Q: The target is a tail protein from Asticcacaulis, possibly just one domain of it: METQTVTLSAPIKRGDNEITELTLRKPKGGELRGLSMAQIQMGDVNTHITLIPRIASPVVTEQDMAAMESDDLADVIDTAVGFFMTKAARGLLRNPSTN

The starting nanobody is: QVQLQESGGGLVQAGGSLRLSCAASGNLGDINFMGWYRQAPGKERELVAGIDSEGYTIYADSVKGRFTISRDNAKNTVYLQMNSLKPEDTAVYYCAVSDAANAEDPDLVDYWGQGTQVTVSS

A model of the two together, with the target as the first chain:
């Protein structure tokens, strides 16, 4: 199972514990239900607040995502977006998509 | 097919305790999230507590500190220890499982139990 880990600068509080690191797994089709592939790939914040809890370990809620600092949220979203590169695109990255 | 067998519901006085249990059987596939939901008359079904396959937990604010979820991965069984029960906890409690890491959204639930009634008298 493909995973990527994100370190949080501002931990998520969980009772007496803190979550300092999220490990995201590559979503399956079931975790994508109700979401737009285009909005995921564009980094739409509202879409990712819904998606990330479906694929993150330790388990987090949409409330946890909504309270996340913007820099941490950006890191998490960028990581999730990375799972949506096609196999062909990964193998053929010759032109940066900066336009 | 997956079957969820719930037990442990009943009538209890306020301040009392109950322990719910739910065993999953059948063609289980990849179960990640196991959870307890409840639905009171006239209200929407809500997540009470969830636990992922690595043992990390989430709780509704209304039950934090009073309820404890746990699971036995070898038996695919989830438990809910309910302490300091209040009349507001009266509801049908449903066990649920999902392949998703978090099934706060009930539409992500793959299989539901039949529900067990918990009634807390004042």
């Amino acid at each position: 199972m493909e995973t990527q880990t994100v370190t949080l600068s501002a931990p998520i509080k969980r009772g007496d514990n803190e979550i300092t690191e999220l490990t995201l797994r590559k979503p399956k089709g079931g975790e994508l239900r109700g979401l737009s592939m285009a909005q995921i790939q564009m980094g739409d914040v509202n879409t990712h607040i819904t998606l990330i809890p479906r694929i993150a370990s330790p388990v987090v809620t949409e409330q946890d995502m909504a309270a996340m600092e913007s820099d941490d949220l950006a890191d998490v979203i960028d990581t999730a977006v990375g799972f949506f590169m096609t196999k062909a695109a990964r193998g053929l990255l010759r032109n940066p998509s900066t336009n | 097919q997956v079957q969820l067998q719930e037990s442990g519901g009943g009538l209890v006085q306020a301040g009392g305790s109950l322990r719910l249990s739910c065993a999953a059987s059948g063609n289980l596939g990849d179960i990640n999230f196991m959870g307890w939901y409840r639905q009171a008359p006239g209200k929407e079904r809500e997540l009470v507590a969830g636990i992922d396959s690595e043992g990390y937990t989430i709780y509704a604010d209304s039950v934090k500190g009073r309820f404890t979820i746990s699971r036995d991965n070898a038996k695919n069984t989830v438990y809910l220890q309910m302490n300091s029960l209040k009349p507001e906890d009266t509801a049908v409690y449903y066990c649920a499982v999902s392949d998703a890491a978090n099934a706060e959204d009930p539409d992500l639930v793959d299989y539901w139990g039949q529900g067990t009634q918990v009634t807390v008298s004042s």

A: All structures and effects here come from computational prediction, not from an assay.

Q: Numbering sequentially along each chain, what does Y56W do in the nanobody's CDR2?

A: It is predicted to boost binding. The starting design has no reliable placement on the target, whereas W56 settles against target R14, N17, I19 and P58. The larger ring probably covers this patch better than tyrosine does. This candidate becomes the parent sequence.

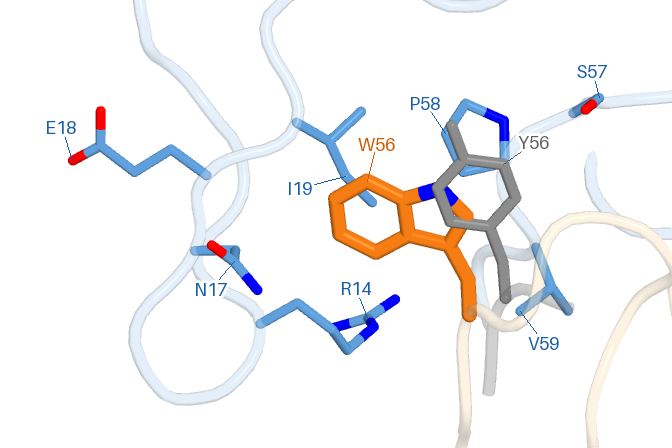
Y56W near target R14, N17, I19 and P58, with the old side chain gray, the new one orange and target residues blue. The close-ups each come from a single predicted structure, whose polar contacts are dashed; the text follows the consensus of the predictions, so the two can differ.

Q: What about D99Y/A101D in CDR3?

A: Predicted affinity decreases, and the binding mode becomes uncertain. In the parent sequence, D99 forms a salt bridge with target K28, though it also sits near the like-charged E31. A101 rests against target R54 and I55, with a backbone hydrogen bond to R54. Losing the salt bridge or crowding a charge into alanine's place could each hurt. The parent sequence stays.

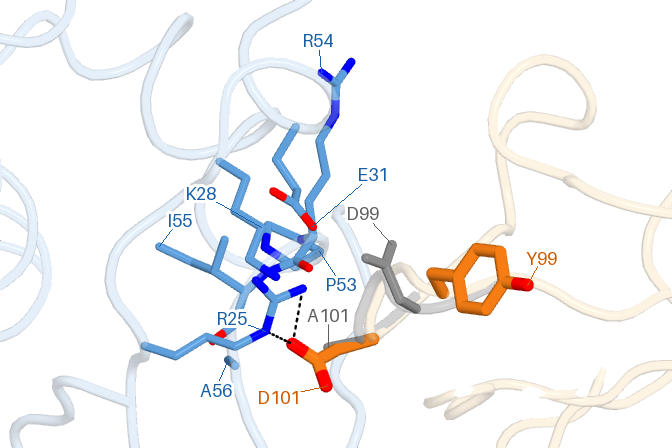
D99Y/A101D with target R25, K28, E31, R54 and I55.

Q: And L108K, further along CDR3?

A: It is predicted to diminish binding sharply. L108 lies against target R54, while the lysine candidate has no dependable pose. Lysine would bring a positive charge beside the arginine and remove a branched, nonpolar surface. Leucine is retained.

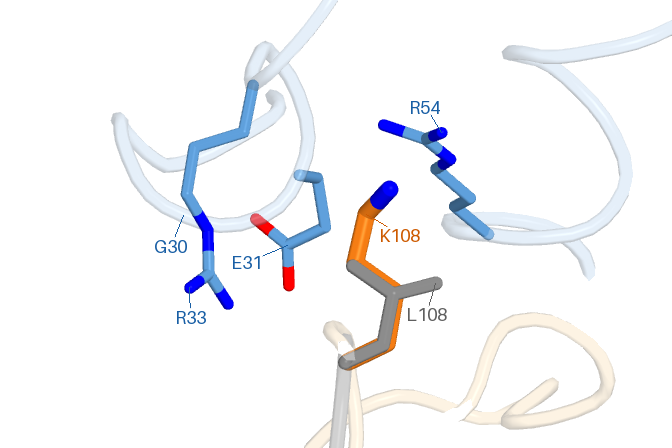
L108K, overlaid on the earlier design's pose, with target E31, R33 and R54.

Q: How does I58P fare in CDR2?

A: The prediction is strongly deleterious, so I58 stays. Isoleucine contacts target V59 and T61, and with proline the complex is no longer well defined. Proline has less reach and constrains the backbone, which might also disturb nearby W56.

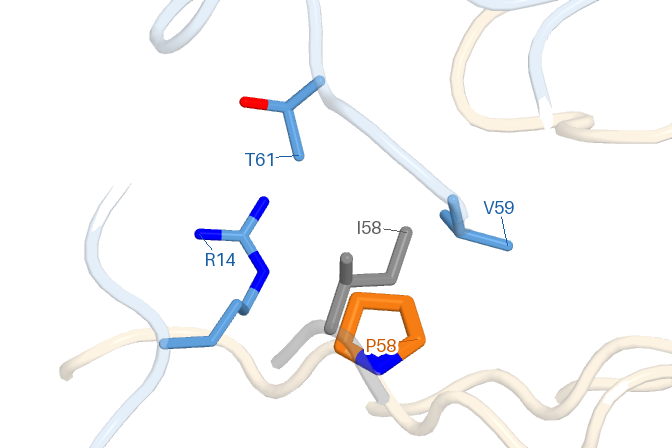
I58P with target R14, V59 and T61.

Q: What happens with E104Y in CDR3?

A: Predicted affinity falls steeply. E104 leans on target T61, and the tyrosine candidate finds no convincing placement. A rigid ring may fit worse than flexible glutamate, but that one contact does not explain so large a loss. The mutation is dropped.

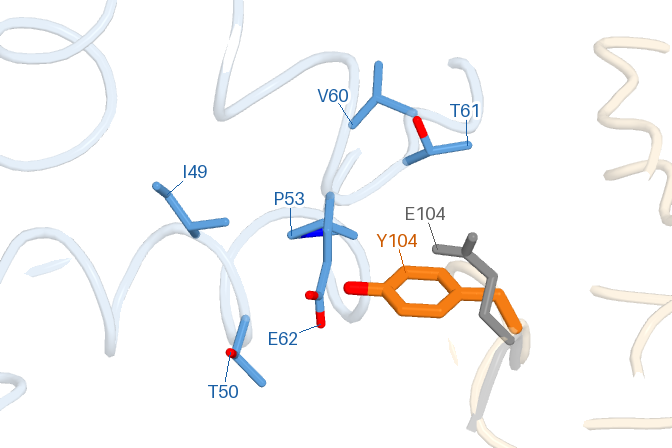
E104Y, superimposed on the earlier design's pose, with target P53, T61 and E62.

Q: What about D52V/L108I, spanning CDR2 and CDR3?

A: The pair is predicted to be highly deleterious, and neither is kept. D52 touches target V59 and hydrogen-bonds to its backbone, a bond valine's side chain cannot make. Isoleucine branches earlier than L108 and may meet target R54 differently. With no trustworthy pose, the cause remains open.

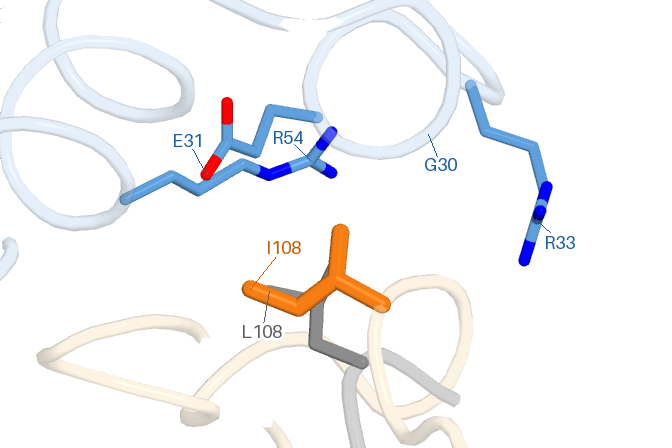
L108I with target E31, R33 and R54.

Q: And W56Y/L108D?

A: Predicted binding weakens greatly, and the pose is again uncertain. This gives up tryptophan's coverage of target R14, N17, I19 and P58, along with leucine's contact with target R54. Aspartate could in principle pair with that arginine, but nothing suggests it compensates here. The parent sequence stands.

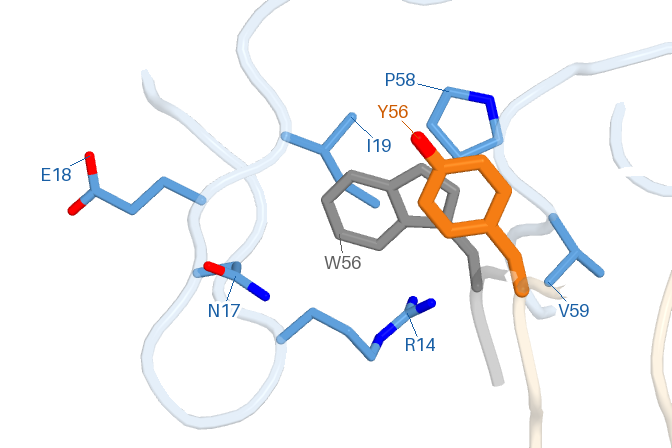
W56Y with target R14, N17, I19 and P58.

Q: What does D99N/A101I do?

A: It is predicted to diminish binding, leaving no clear pose. Asparagine removes both the attraction to target K28 and the repulsion from E31. Isoleucine adds bulk where A101 approaches the target's backbone at R54. Crowding is plausible, though the two effects cannot be separated. Both are set aside.

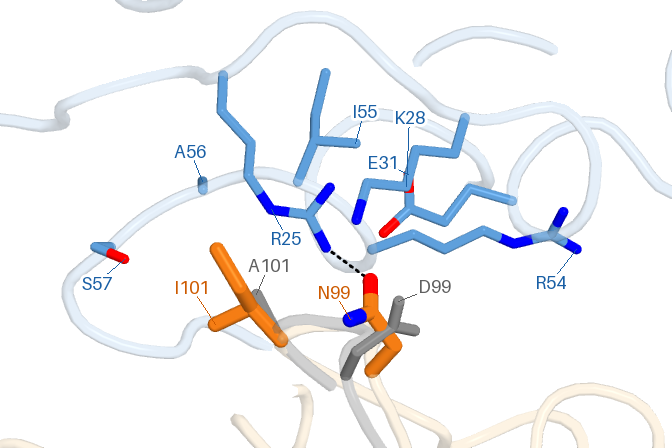
D99N/A101I with target K28, E31, R54 and I55.

Q: How about W56L?

A: Predicted affinity drops markedly, so tryptophan remains. Leucine is hydrophobic too, yet yields no reliable complex. Taken with the tyrosine result, this suggests that the patch around target R14, N17, I19 and P58 needs a broad, flat ring.

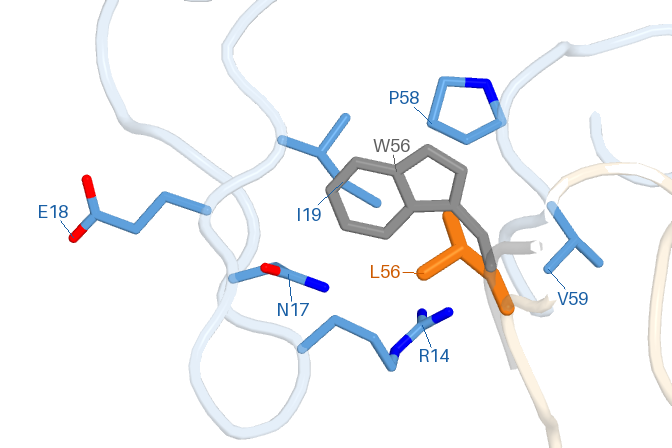
W56L with target R14, N17, I19 and P58.

Q: What comes of A101S/N102G in CDR3?

A: It is predicted to boost binding substantially and becomes the parent sequence. S101 keeps the backbone-to-backbone hydrogen bond with target R54, adds a side-chain bond to that same backbone, and touches target I55 and A56. G102 keeps the backbone bond to target P53, but loses asparagine's packing on P53 and V59 and its bond to V60. Binder E104 also ends up near the like-charged target E62. A small hydroxyl beside a flexible glycine may seat the loop better despite these costs, though neither mutation can claim the gain alone.

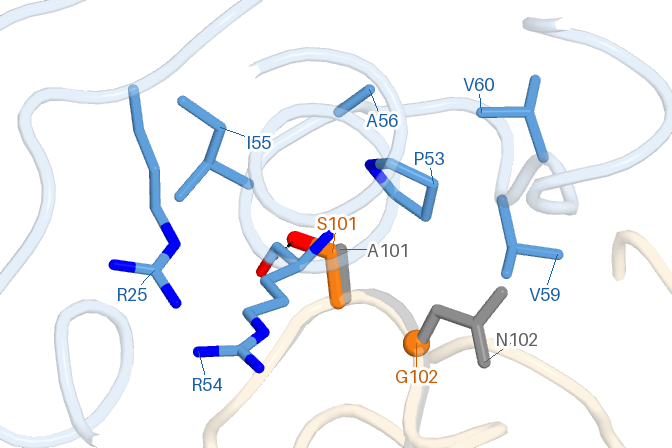
A101S/N102G with target P53, R54, I55, A56, V59 and V60.

Q: And N32W/G102N, in CDR1 and CDR3?

A: Predicted affinity decreases considerably. N32 has no consistent target contact, while W32 reaches target M1 and R25. N102 recovers its contacts with target P53, V59 and V60, binder S101 gains a bond to target R25, and the E104 repulsion disappears. These apparent gains do not explain the loss: more contacts need not mean a better design. The parent sequence is unchanged.

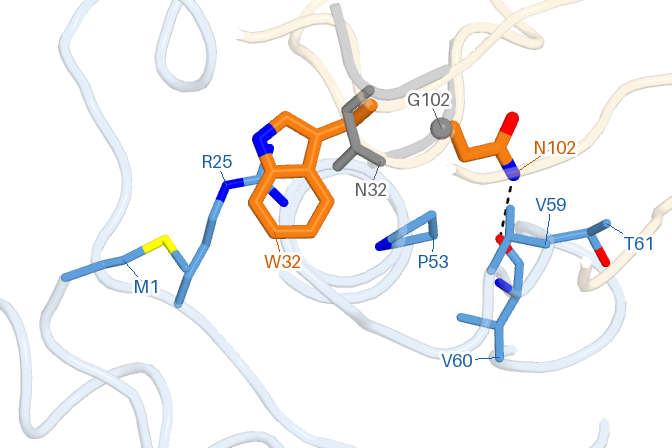
N32W/G102N with target M1, R25, P53, V59 and V60.

Q: What about D99Q?

A: This mutation is predicted to be beneficial and is carried forward. Glutamine preserves the hydrogen bond from the binder's backbone to target R25 without placing a negative charge near target E31. In this parent sequence, D99 has no salt bridge to sacrifice. Binder A100 now meets target R54, and S101 bonds to R25. Relief of repulsion probably helps, and the earlier tyrosine and asparagine may have been masked by their partner mutations at 101.

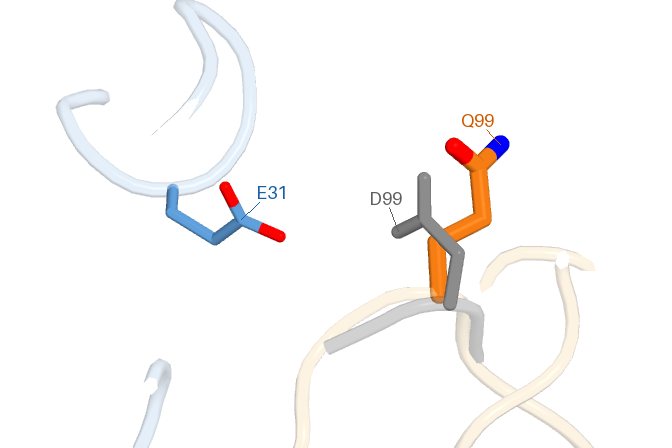
D99Q with target E31.

Q: How does D52T/S101W turn out?

A: It is predicted to be severely deleterious and is discarded, with no credible pose. Threonine may be too short to reproduce D52's bond to the backbone of target V59. Tryptophan removes the serine hydroxyl that bonds to target R25 and R54, and likely crowds the loop. Either could be responsible.

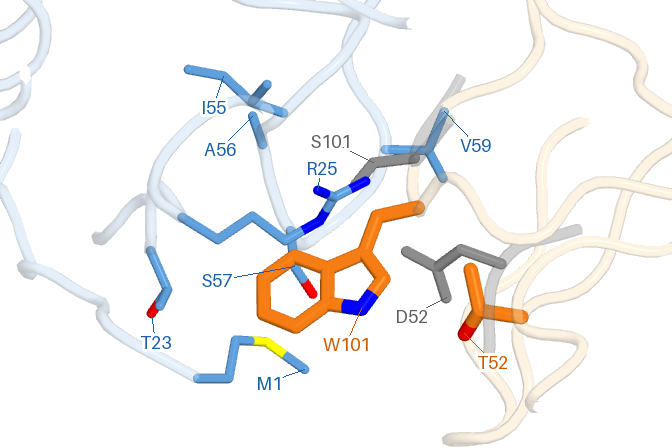
D52T/S101W with target R25, I55, A56 and V59.

Q: What of N32Y/T57Q, in CDR1 and CDR2?

A: Predicted affinity goes down. N32 only grazes target R25, whereas Y32 rests against it. Q57 retains threonine's hydrogen bond to target R14, which uses the binder's backbone. The contacts offer no clear reason for the decline, and neither mutation is adopted.

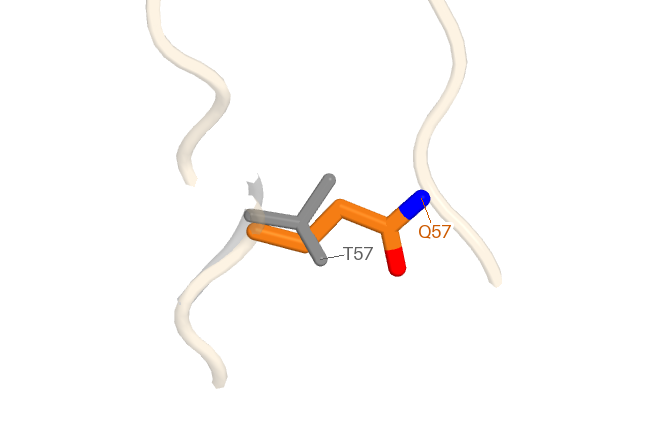
T57Q, with no target residue close enough to be drawn.

Q: And S101D?

A: It is predicted to diminish binding greatly, and the pose becomes unreliable. Nearby target R25 and R54 might seem to invite an acid, but serine's bond to R54 is with the backbone. Aspartate is larger and probably costly to bury there, consistent with the poorer candidates carrying isoleucine or tryptophan at this position. Serine stays.

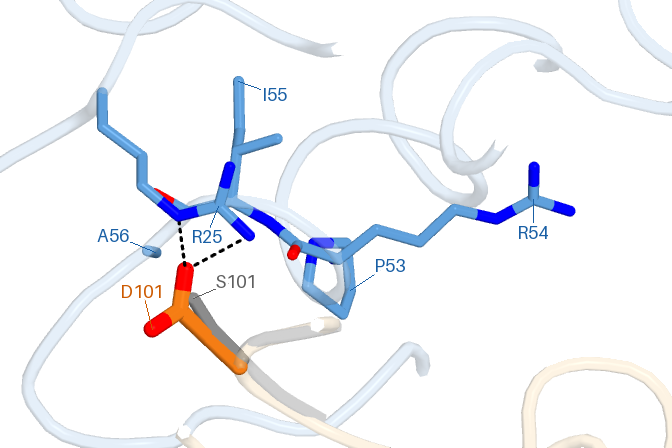
S101D with target R25, R54, I55 and A56.

Q: What does D52R do?

A: Predicted binding suffers heavily, with no settled pose, so D52 stays. Arginine replaces a short hydrogen-bond acceptor at the backbone of target V59 with a long, positive donor. Like the valine and threonine candidates, this suggests that aspartate's geometry matters.

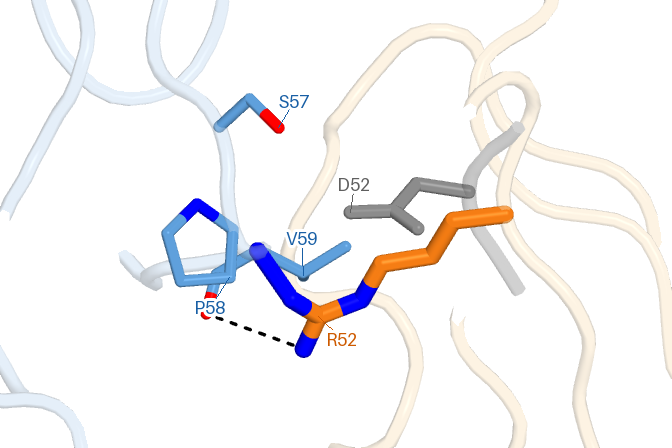
D52R with target S57, P58 and V59.

Q: Which design is best overall?

A: The one carrying Y56W/D99Q/A101S/N102G. Its predicted binding is far better than the starting design's, though its modelled interface is only moderately confident. Its sequence is: QVQLQESGGGLVQAGGSLRLSCAASGNLGDINFMGWYRQAPGKERELVAGIDSEGWTIYADSVKGRFTISRDNAKNTVYLQMNSLKPEDTAVYYCAVSQASGAEDPDLVDYWGQGTQVTVSS

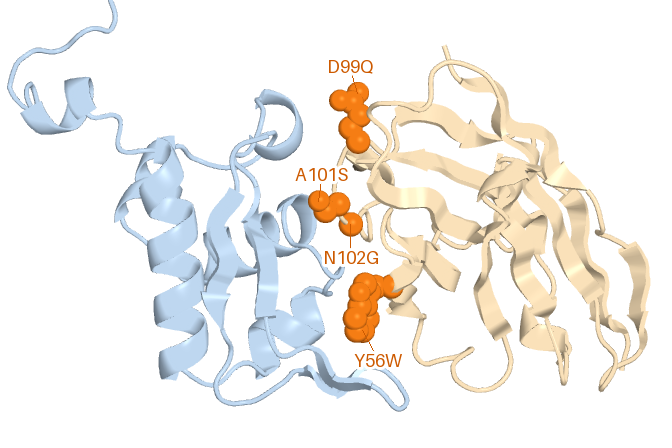
The final complex, with the target pale blue, the binder pale orange and side chains that differ from the start as orange spheres.

Q: What does this target want from a binder?

A: In CDR2, the predictions favor a broad aromatic at 56 against target R14, N17, I19 and P58, aspartate at 52 for the backbone of target V59, and isoleucine at 58 against target V59 and T61. In CDR3, they favor neutral glutamine at 99 near target E31, and small, uncharged residues at 101 and 102, best as serine and glycine, bonding to the target's backbone at R54 and P53. They also favor keeping E104 on target T61 and L108 on target R54.

They disfavor shrinking W56, replacing D52, proline at 58, tyrosine at 104 and charge at 101 or 108. Bulk at 101 and aromatics at 32 also look unfavorable, though that evidence comes only from paired mutations.